Designing a minibinder against a translation elongation factor-like protein

The site on this translation elongation factor-like protein poses a largely polar problem. Its strand and loops present several histidines, hydroxyl groups, a lysine and an arginine, along with a tyrosine and a leucine. A binder that covers such a surface must make up for the hydrogen bonds these groups otherwise form with water.

The target sequence is: MAPDQPIGKITHFYSHLGVGIIALTTSLKVGDSIHVKGHTTDFTQEVKSLQLNHQDVNAGKKGDEIGVKLDQKVRHGDTVSLVTA

The starting design, a 93-residue helical minibinder, is: MSKAEKLKELLKELKKELKKLKKENPEPPPEVGAFQGDITNIIKDVELYIKYGGKEVHRINALDDIKEALKVAKKISKKIEKVLKKIYKVLEQ

A model of the two together, with the target as the first chain:
């Protein structure tokens, strides 16, 4: 079984909005499942919405700082991986 | 001194204390590692607040993050706790 593919790290979390900013190292699209892991963070969720430059988008690419609505609190430096079934 | 100038001074102190905490805890227990990440996020909240001229979204986010971090700050770093309380007071004005 292949390990989950790393896609970036959390660079900021807007706790009031539940939005985390991911500095992407590869692509991410609406519908993907992600695993967020850090010191006290460990959960998986489906990506239901993405924002780039305060606008809804369907995908982000390497080098984007993409906003993702997250189900749980995340912290700066948490790793984000694509969950491959 | 302006609100922005007060905040910049307090961030300088907070960054100094965070660096010290990281140096003292290079392989931190989970709670301490999470706290280091929380403090880093707060620094960015306040920097965004200053950068965008005090926009309310950045103020609210900073206040929420500080309030949460204060729940554990005293047992991890009393110095960081004190700086966070000062930042909170400036932001809530």
């Amino acid at each position: 079984m292949a390990p989950d593919q790393p896609i970036g790290k959390i660079t900021h979390f807007y706790s009031h909005l539940g939005v985390g900013i991911i500095a992407l190292t590869t692509s991410l699209k609406v519908g993907d499942s992600i695993h967020v892991k850090g010191h006290t963070t460990d959960f998986t969720q489906e990506v239901k919405s993405l924002q780039l430059n305060h606008q809804d988008v369907n995908a982000g690419k390497k080098g984007d700082e993409i906003g993702v609505k997250l189900d749980q609190k995340v912290r700066h430096g948490d790793t984000v991986s694509l969950v491959t079934a | 001194m302006s609100k922005a100038e007060k905040l910049k001074e307090l961030l300088k102190e907070l960054k100094k204390e965070l660096k010290k905490l990281k140096k003292e805890n290079p392989e931190p227990p989970p709670e301490v590692g999470a706290f280091q990440g929380d403090i880093t996020n707060i620094i960015k909240d306040v920097e965004l607040y200053i950068k965008y001229g005090g926009k309310e979204v950045h103020r609210i986010n900073a206040l929420d993050d500080i309030k949460e971090a204060l729940k554990v700050a005293k047992k991890i770093s009393k110095k960081i706790e004190k700086v966070l309380k000062k930042i909170y007071k400036v932001l809530e004005q």

All structures and binding outcomes here are computer predictions, not measurements. At the start, the binder's helix 2 runs past target His12, Arg75 and His76, while helix 3 meets the target stretch from Phe13 to His16. Each step alters the running best, and substitutions carry forward only when predicted binding improves.

Step 1 is K44D+D64E. Binder Lys44 on helix 2 rests against target His12, and Asp64 on helix 3 hydrogen-bonds to target His16. The predicted verdict on this variant is detrimental. The model cannot place it reliably, so contacts explain nothing here, and the starting design stays.

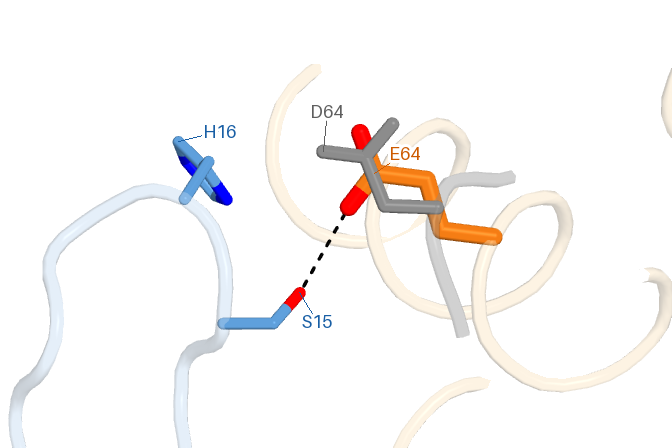
D64E is shown beside target Ser15 and His16, with the old side chain gray, the new one orange and target residues blue. Here and below, any dashes link polar atoms that lie close in one sampled model; only those that persist from model to model count as bonds in the text.

Step 2 is A34D, on helix 2, where the alanine touches target Thr40 and Arg75 and makes a backbone hydrogen bond to the latter. Swapped into the running best, the substitution boosts predicted binding and is kept. Asp34 still lies against both target residues, now with a hydrogen bond to Thr40 and a salt bridge to Arg75. A short carboxylate probably suits this spot because it can serve the hydroxyl and the positive charge at once.

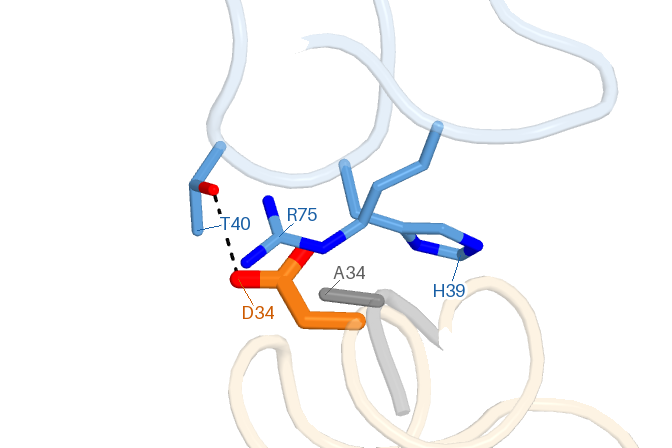
A34D is shown with target His39, Thr40 and Arg75.

Step 3 is V57F+N61E, both on helix 3. Val57 only grazes target Leu17, while Asn61 touches target Tyr14 and hydrogen-bonds to Ser15 and the backbone of Phe13, Ser15 and His16. In this model, the pair appears to leave the binder better at binding, and both carry forward. Phe57 lies against target Tyr14 and Leu17, and Glu61 contacts target Tyr14 and His16 while bonding to the Ser15 and His16 backbone. The ring plausibly buries a nonpolar patch and the carboxylate suits backbone NH groups, though their shares of the gain are unknown.

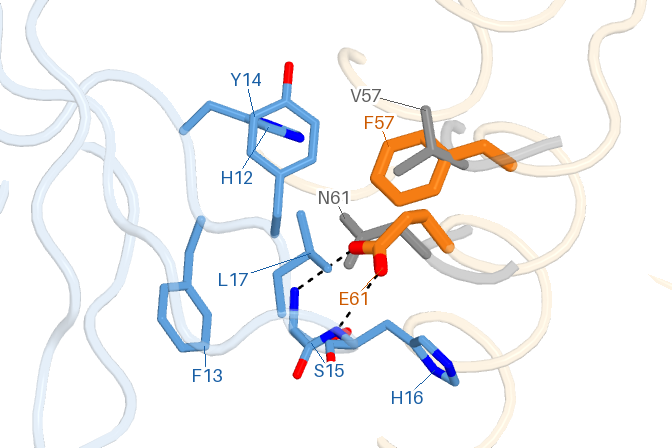
V57F+N61E is shown along target His12 through Leu17.

Step 4 is D34Y+K44S+L48F+D65H. Binder Asp34 engages target Thr40 and Arg75, while Lys44, Leu48 and Asp65 meet target His12, Tyr14 and Ser15, respectively. The computed verdict is strongly detrimental. No dependable complex emerges; losing the Asp34 charge is one possible cause among several.

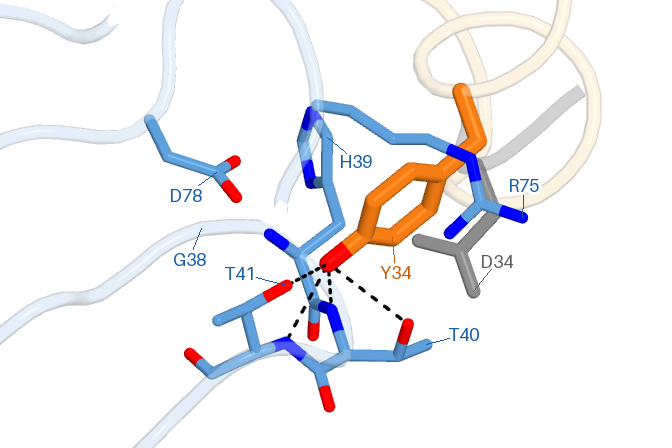
D34Y is shown amid target residues including His39, Thr40, Arg75 and Asp78.

Step 5 is D34E, lengthening the binder acid that bonds to target Thr40 and Arg75. Placed in the running best, it sharply impairs predicted binding. Glu34 makes the same kinds of contact, so these do not explain the drop. Perhaps the extra methylene costs strain or flexibility to reach the same partners.

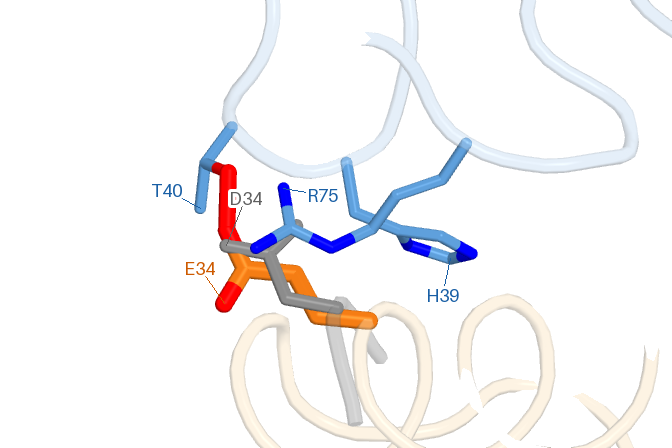
D34E is shown with target His39, Thr40 and Arg75.

Step 6 is D34A+F57V+E61S+K78P. Binder Asp34 pairs with target Arg75, Phe57 covers target Tyr14 and Leu17, Glu61 holds the target's loop backbone, and Lys78 on helix 4 has no steady partner. In this model, the set leaves the binder far worse at binding. Ala34 cannot form the salt bridge, Val57 and Ser61 merely brush the target, and Pro78 makes no steady contact. Shortening three interface side chains probably hurts, and proline may also disturb its helix.

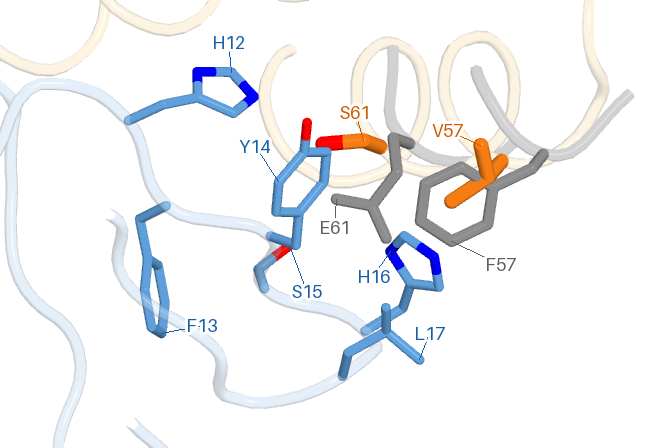
F57V+E61S is shown along target His12 through Leu17.

Step 7 is G33S, at a helix 2 glycine that just reaches target His39. The variant is predicted to be strongly detrimental. Ser33 touches and hydrogen-bonds to that histidine, while binder Pro28 loses contact with it. A side chain here may shift the fit at a cost the new bond cannot repay.

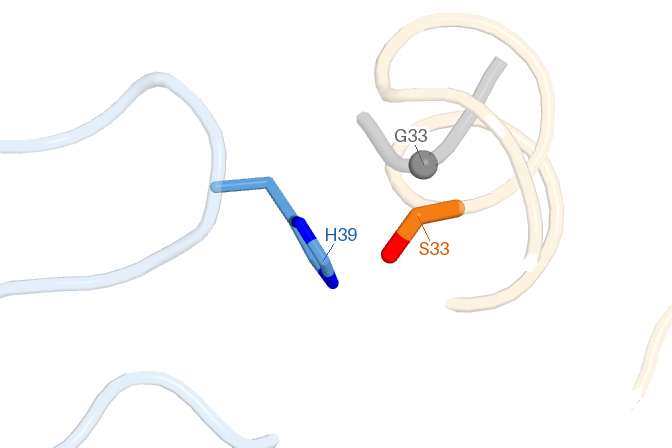
G33S is shown next to target His39.

Step 8 is P30L+K44D. Binder Pro30 on helix 2 skims target His39 and Thr40, and Lys44 leans on target His12. Introduced into the running best, the pair impairs modelled binding. Leu30 sits more firmly against both its neighbours, whereas Asp44 only grazes target Thr11, His12 and His76. Either the lost lysine contact or the replacement of a rigid proline could be responsible.

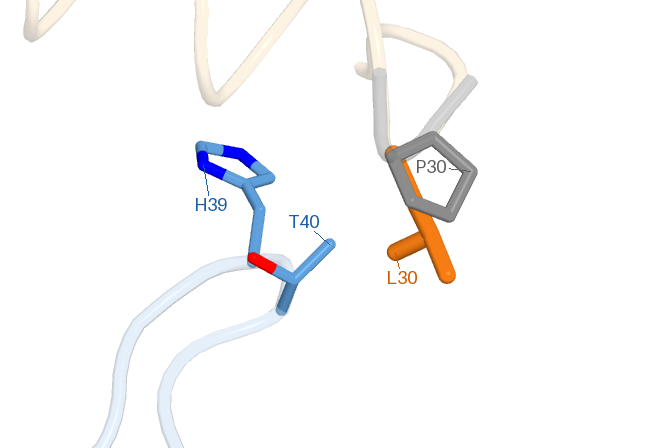
P30L is shown with target His39 and Thr40.

Step 9 is D34H+T40S+L48I+D65H. Binder Asp34 pairs with target Arg75, and the binder's Thr40, Leu48 and Asp65 meet target His76, Tyr14 and Ser15, respectively. In this model, the binder comes out much worse at binding. His34 hydrogen-bonds to target Thr40 and Arg75 without a salt bridge, and binder Asp38 loses its bridge to target Lys73. Ile48 shifts to target His12, while Ser40 and His65 keep the old partners. Weaker charge pairing is a plausible cause.

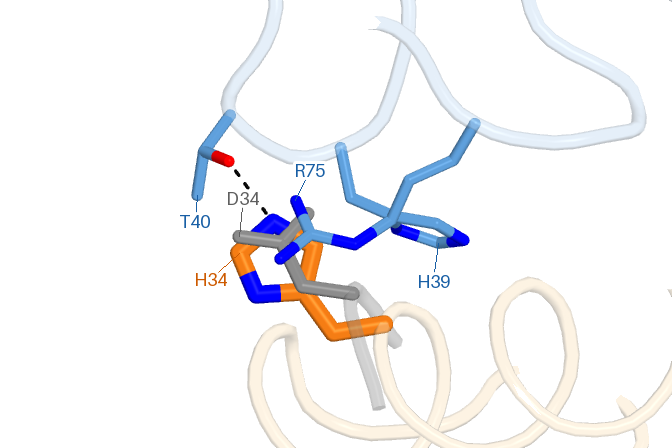
D34H is shown with target His39, Thr40 and Arg75.

Step 10 is G37A+K44D. Gly37 on helix 2 makes only glancing contact with target Arg75 and His76, and Lys44 rests on target His12. The predicted verdict is roughly inconsequential, so the running best stands. Ala37 settles against target Arg75, but Asp44 hardly reaches the target, and binder Pro28 and Asp65 let go of target His39 and Ser15. Small gains and losses may cancel.

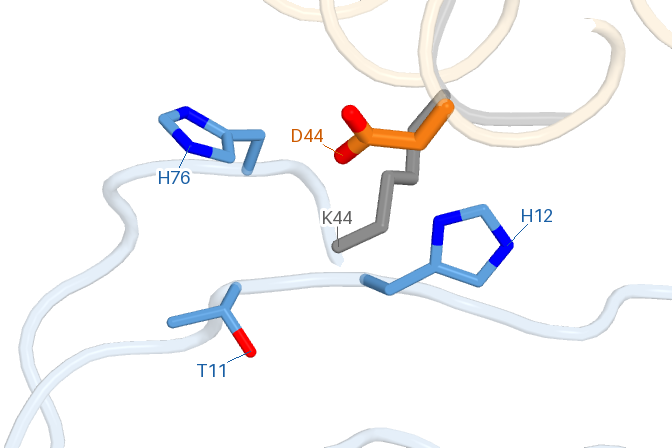
K44D is shown with target Thr11, His12 and His76.

Step 11 is G33H+I60F. Binder Gly33 lightly touches target His39, as Ile60 on helix 3 does target His16. Swapped into the running best, the pair severely impairs predicted binding. His33 bonds to target His39 and Phe60 remains peripheral, while binder Pro28 and Asp38 lose target His39 and Lys73. The resemblance to G33S suggests that position 33 tolerates side chains poorly.

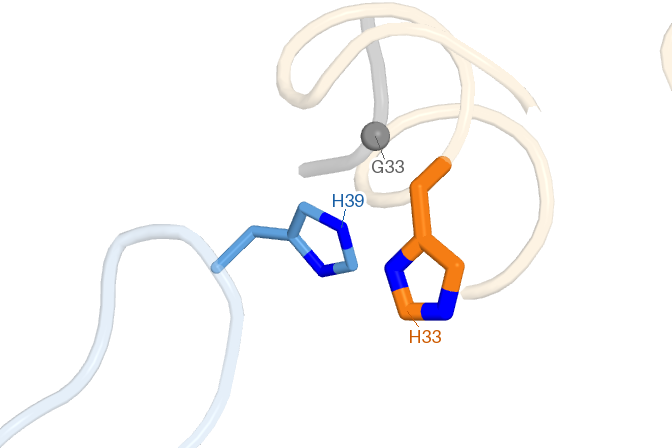
G33H is shown next to target His39.

Step 12 is G37A+T40I+K44D+I60Y. Binder Gly37 skims target Arg75 and His76, binder Thr40 and Lys44 rest on target His76 and His12, and Ile60 grazes target His16. In this model, the set appears to make a better binder, and all four carry forward. Ala37 now contacts both target Arg75 and His76, Ile40 lies on that same histidine, and Asp44 and Tyr60 touch little. Since G37A+K44D changed little, T40I, I60Y or both seem to tip the balance. Snugger nonpolar contact around target His76 is a reasonable guess.

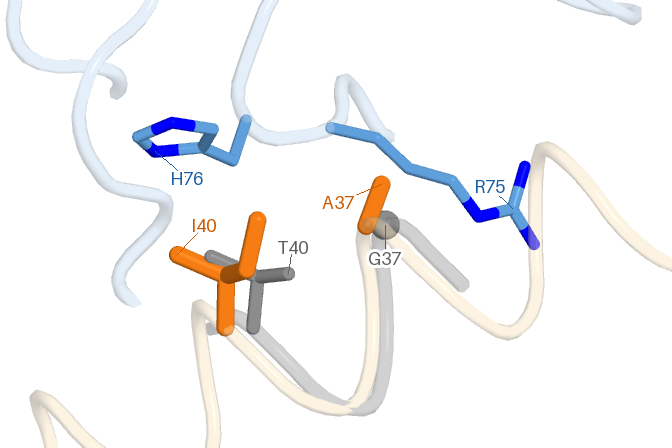
G37A+T40I is shown with target Arg75 and His76.

Step 13 is D44R+E61T. Binder Asp44 sits loosely near target His12, while Glu61 touches target Tyr14 and hydrogen-bonds to Ser15 and His16, backbone included. The computed verdict is strongly detrimental. Arg44 reaches target His12 as binder Asn41 stops leaning on it, and Thr61 scarcely meets the loop. Threonine is probably too short to replace the glutamate, echoing serine in step 6.

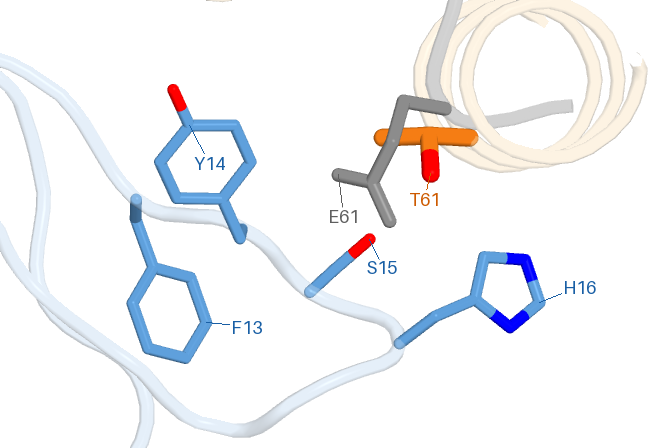
E61T is shown along target Phe13 through His16.

Step 14 is D34Y+N41A+L48S+E61R. Binder Asp34 pairs with target Arg75, Asn41 bonds to target His12 and the Phe13 backbone, Leu48 touches target Tyr14, and Glu61 holds target Ser15 and His16. Put into the running best, these substitutions greatly impair predicted binding. The model finds no trustworthy arrangement, perhaps because anchors on both helices disappear together.

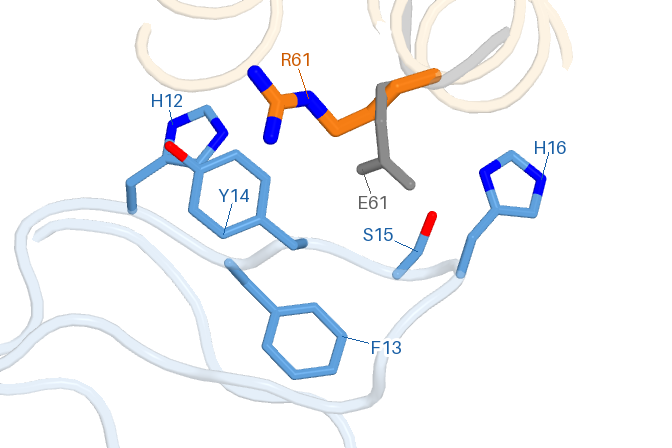
E61R, laid onto the earlier design's pose, is shown along target His12 through His16.

Step 15 is A37V, where the binder's methyl group nestles against target Arg75 and His76. In this model, the substitution leaves the binder far worse at binding. There is no reliable structure to inspect, but branched valine is likely too bulky for the space, and it also favors helices less than alanine does.

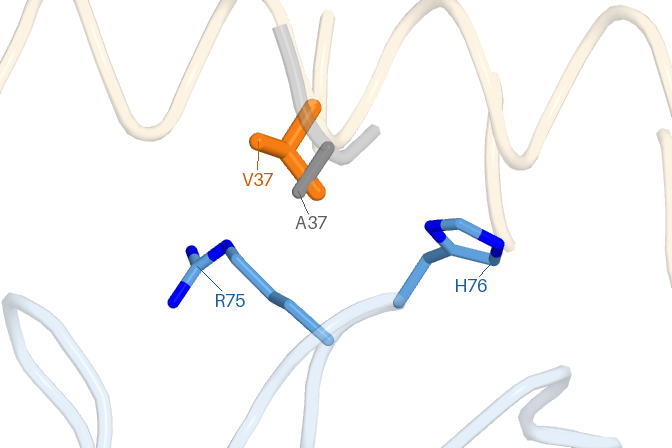
A37V is shown with target Arg75 and His76.

Step 16 is G33E+I40L+D45P+F57I. Binder Gly33 grazes target His39, Ile40 rests on target His76, Asp45 hydrogen-bonds to target His12, and Phe57 covers target Tyr14 and Leu17. The predicted verdict is heavily detrimental. The complex is too uncertain to read, though a proline within helix 2, a side chain at position 33 and the missing aromatic ring are all suspects.

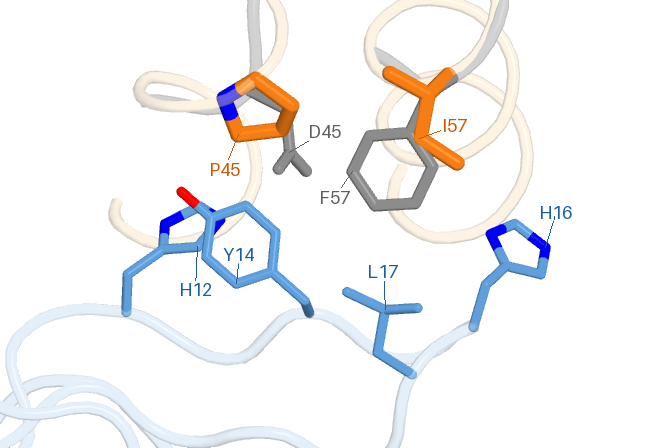
D45P+F57I, laid onto the earlier design's pose, is shown with target His12, Tyr14, His16 and Leu17.

Step 17 is D44K+E61N, restoring two starting residues. Binder Asp44 only brushes target Thr11, His12 and His76, while Glu61 bonds to target Ser15 and His16. Swapped into the running best, the pair impairs predicted binding. Lys44 touches target His12 and bonds to the Thr11 backbone. Asn61 keeps the loop backbone bonds but loses those to the target's Ser15 and His16 side chains, along with close contact with His16. That looser hold may explain the decline, although binder Asn41 also loses some contact with target His12.

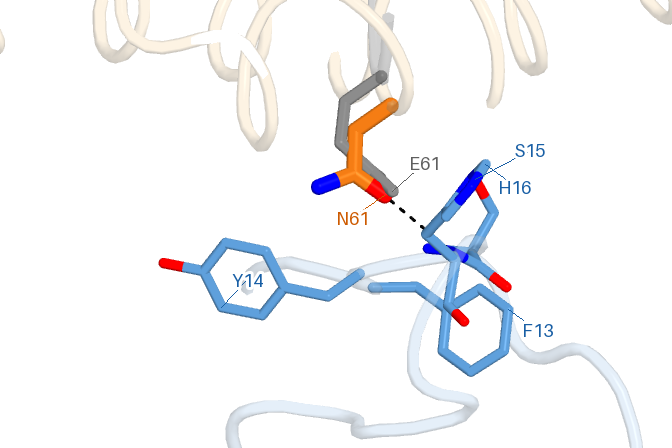
E61N is shown along target Phe13 through His16.

The best design overall comes from step 12 and carries A34D+G37A+T40I+K44D+V57F+I60Y+N61E. It is predicted to bind far better than the start, with a confidently modelled interface.

Its sequence is: MSKAEKLKELLKELKKELKKLKKENPEPPPEVGDFQADIINIIDDVELYIKYGGKEFHRYEALDDIKEALKVAKKISKKIEKVLKKIYKVLEQ

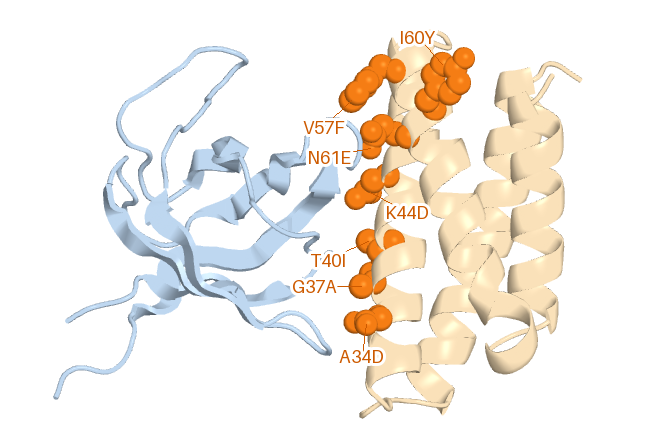
The whole final complex is shown with the target pale blue, the binder pale orange and side chains that differ from the start as orange spheres.

On the binder's helix 2, the predictions favor short acids facing the target's basic loop: Asp34 for target Arg75 and Thr40, and Asp38 for target Lys73 and Arg75. Small Ala37 and nonpolar Ile40 fit against target His76. Binder Asn41 and Asp45 supply hydrogen bonds to target His12, although neither is tested alone. On helix 3, the favored design has aromatic Phe57 over target Tyr14 and Leu17, joined at the tyrosine by Leu48 from helix 2. It also has the long carboxylate of Glu61 reaching target Ser15 and His16, with binder Asp64 bonding to the same histidine. Binder positions 44 and 60 touch little, and their preferences remain unresolved.

The clearest things to avoid, each predicted from a single substitution, are serine for binder Gly33, glutamate for Asp34 and valine for Ala37. Combined substitutions also argue, less directly, against removing the charge at position 34, shortening Glu61, replacing Phe57 with an aliphatic residue or adding prolines to helices. In these predictions, matching side-chain size and charge to the site counts for more than simply adding contacts.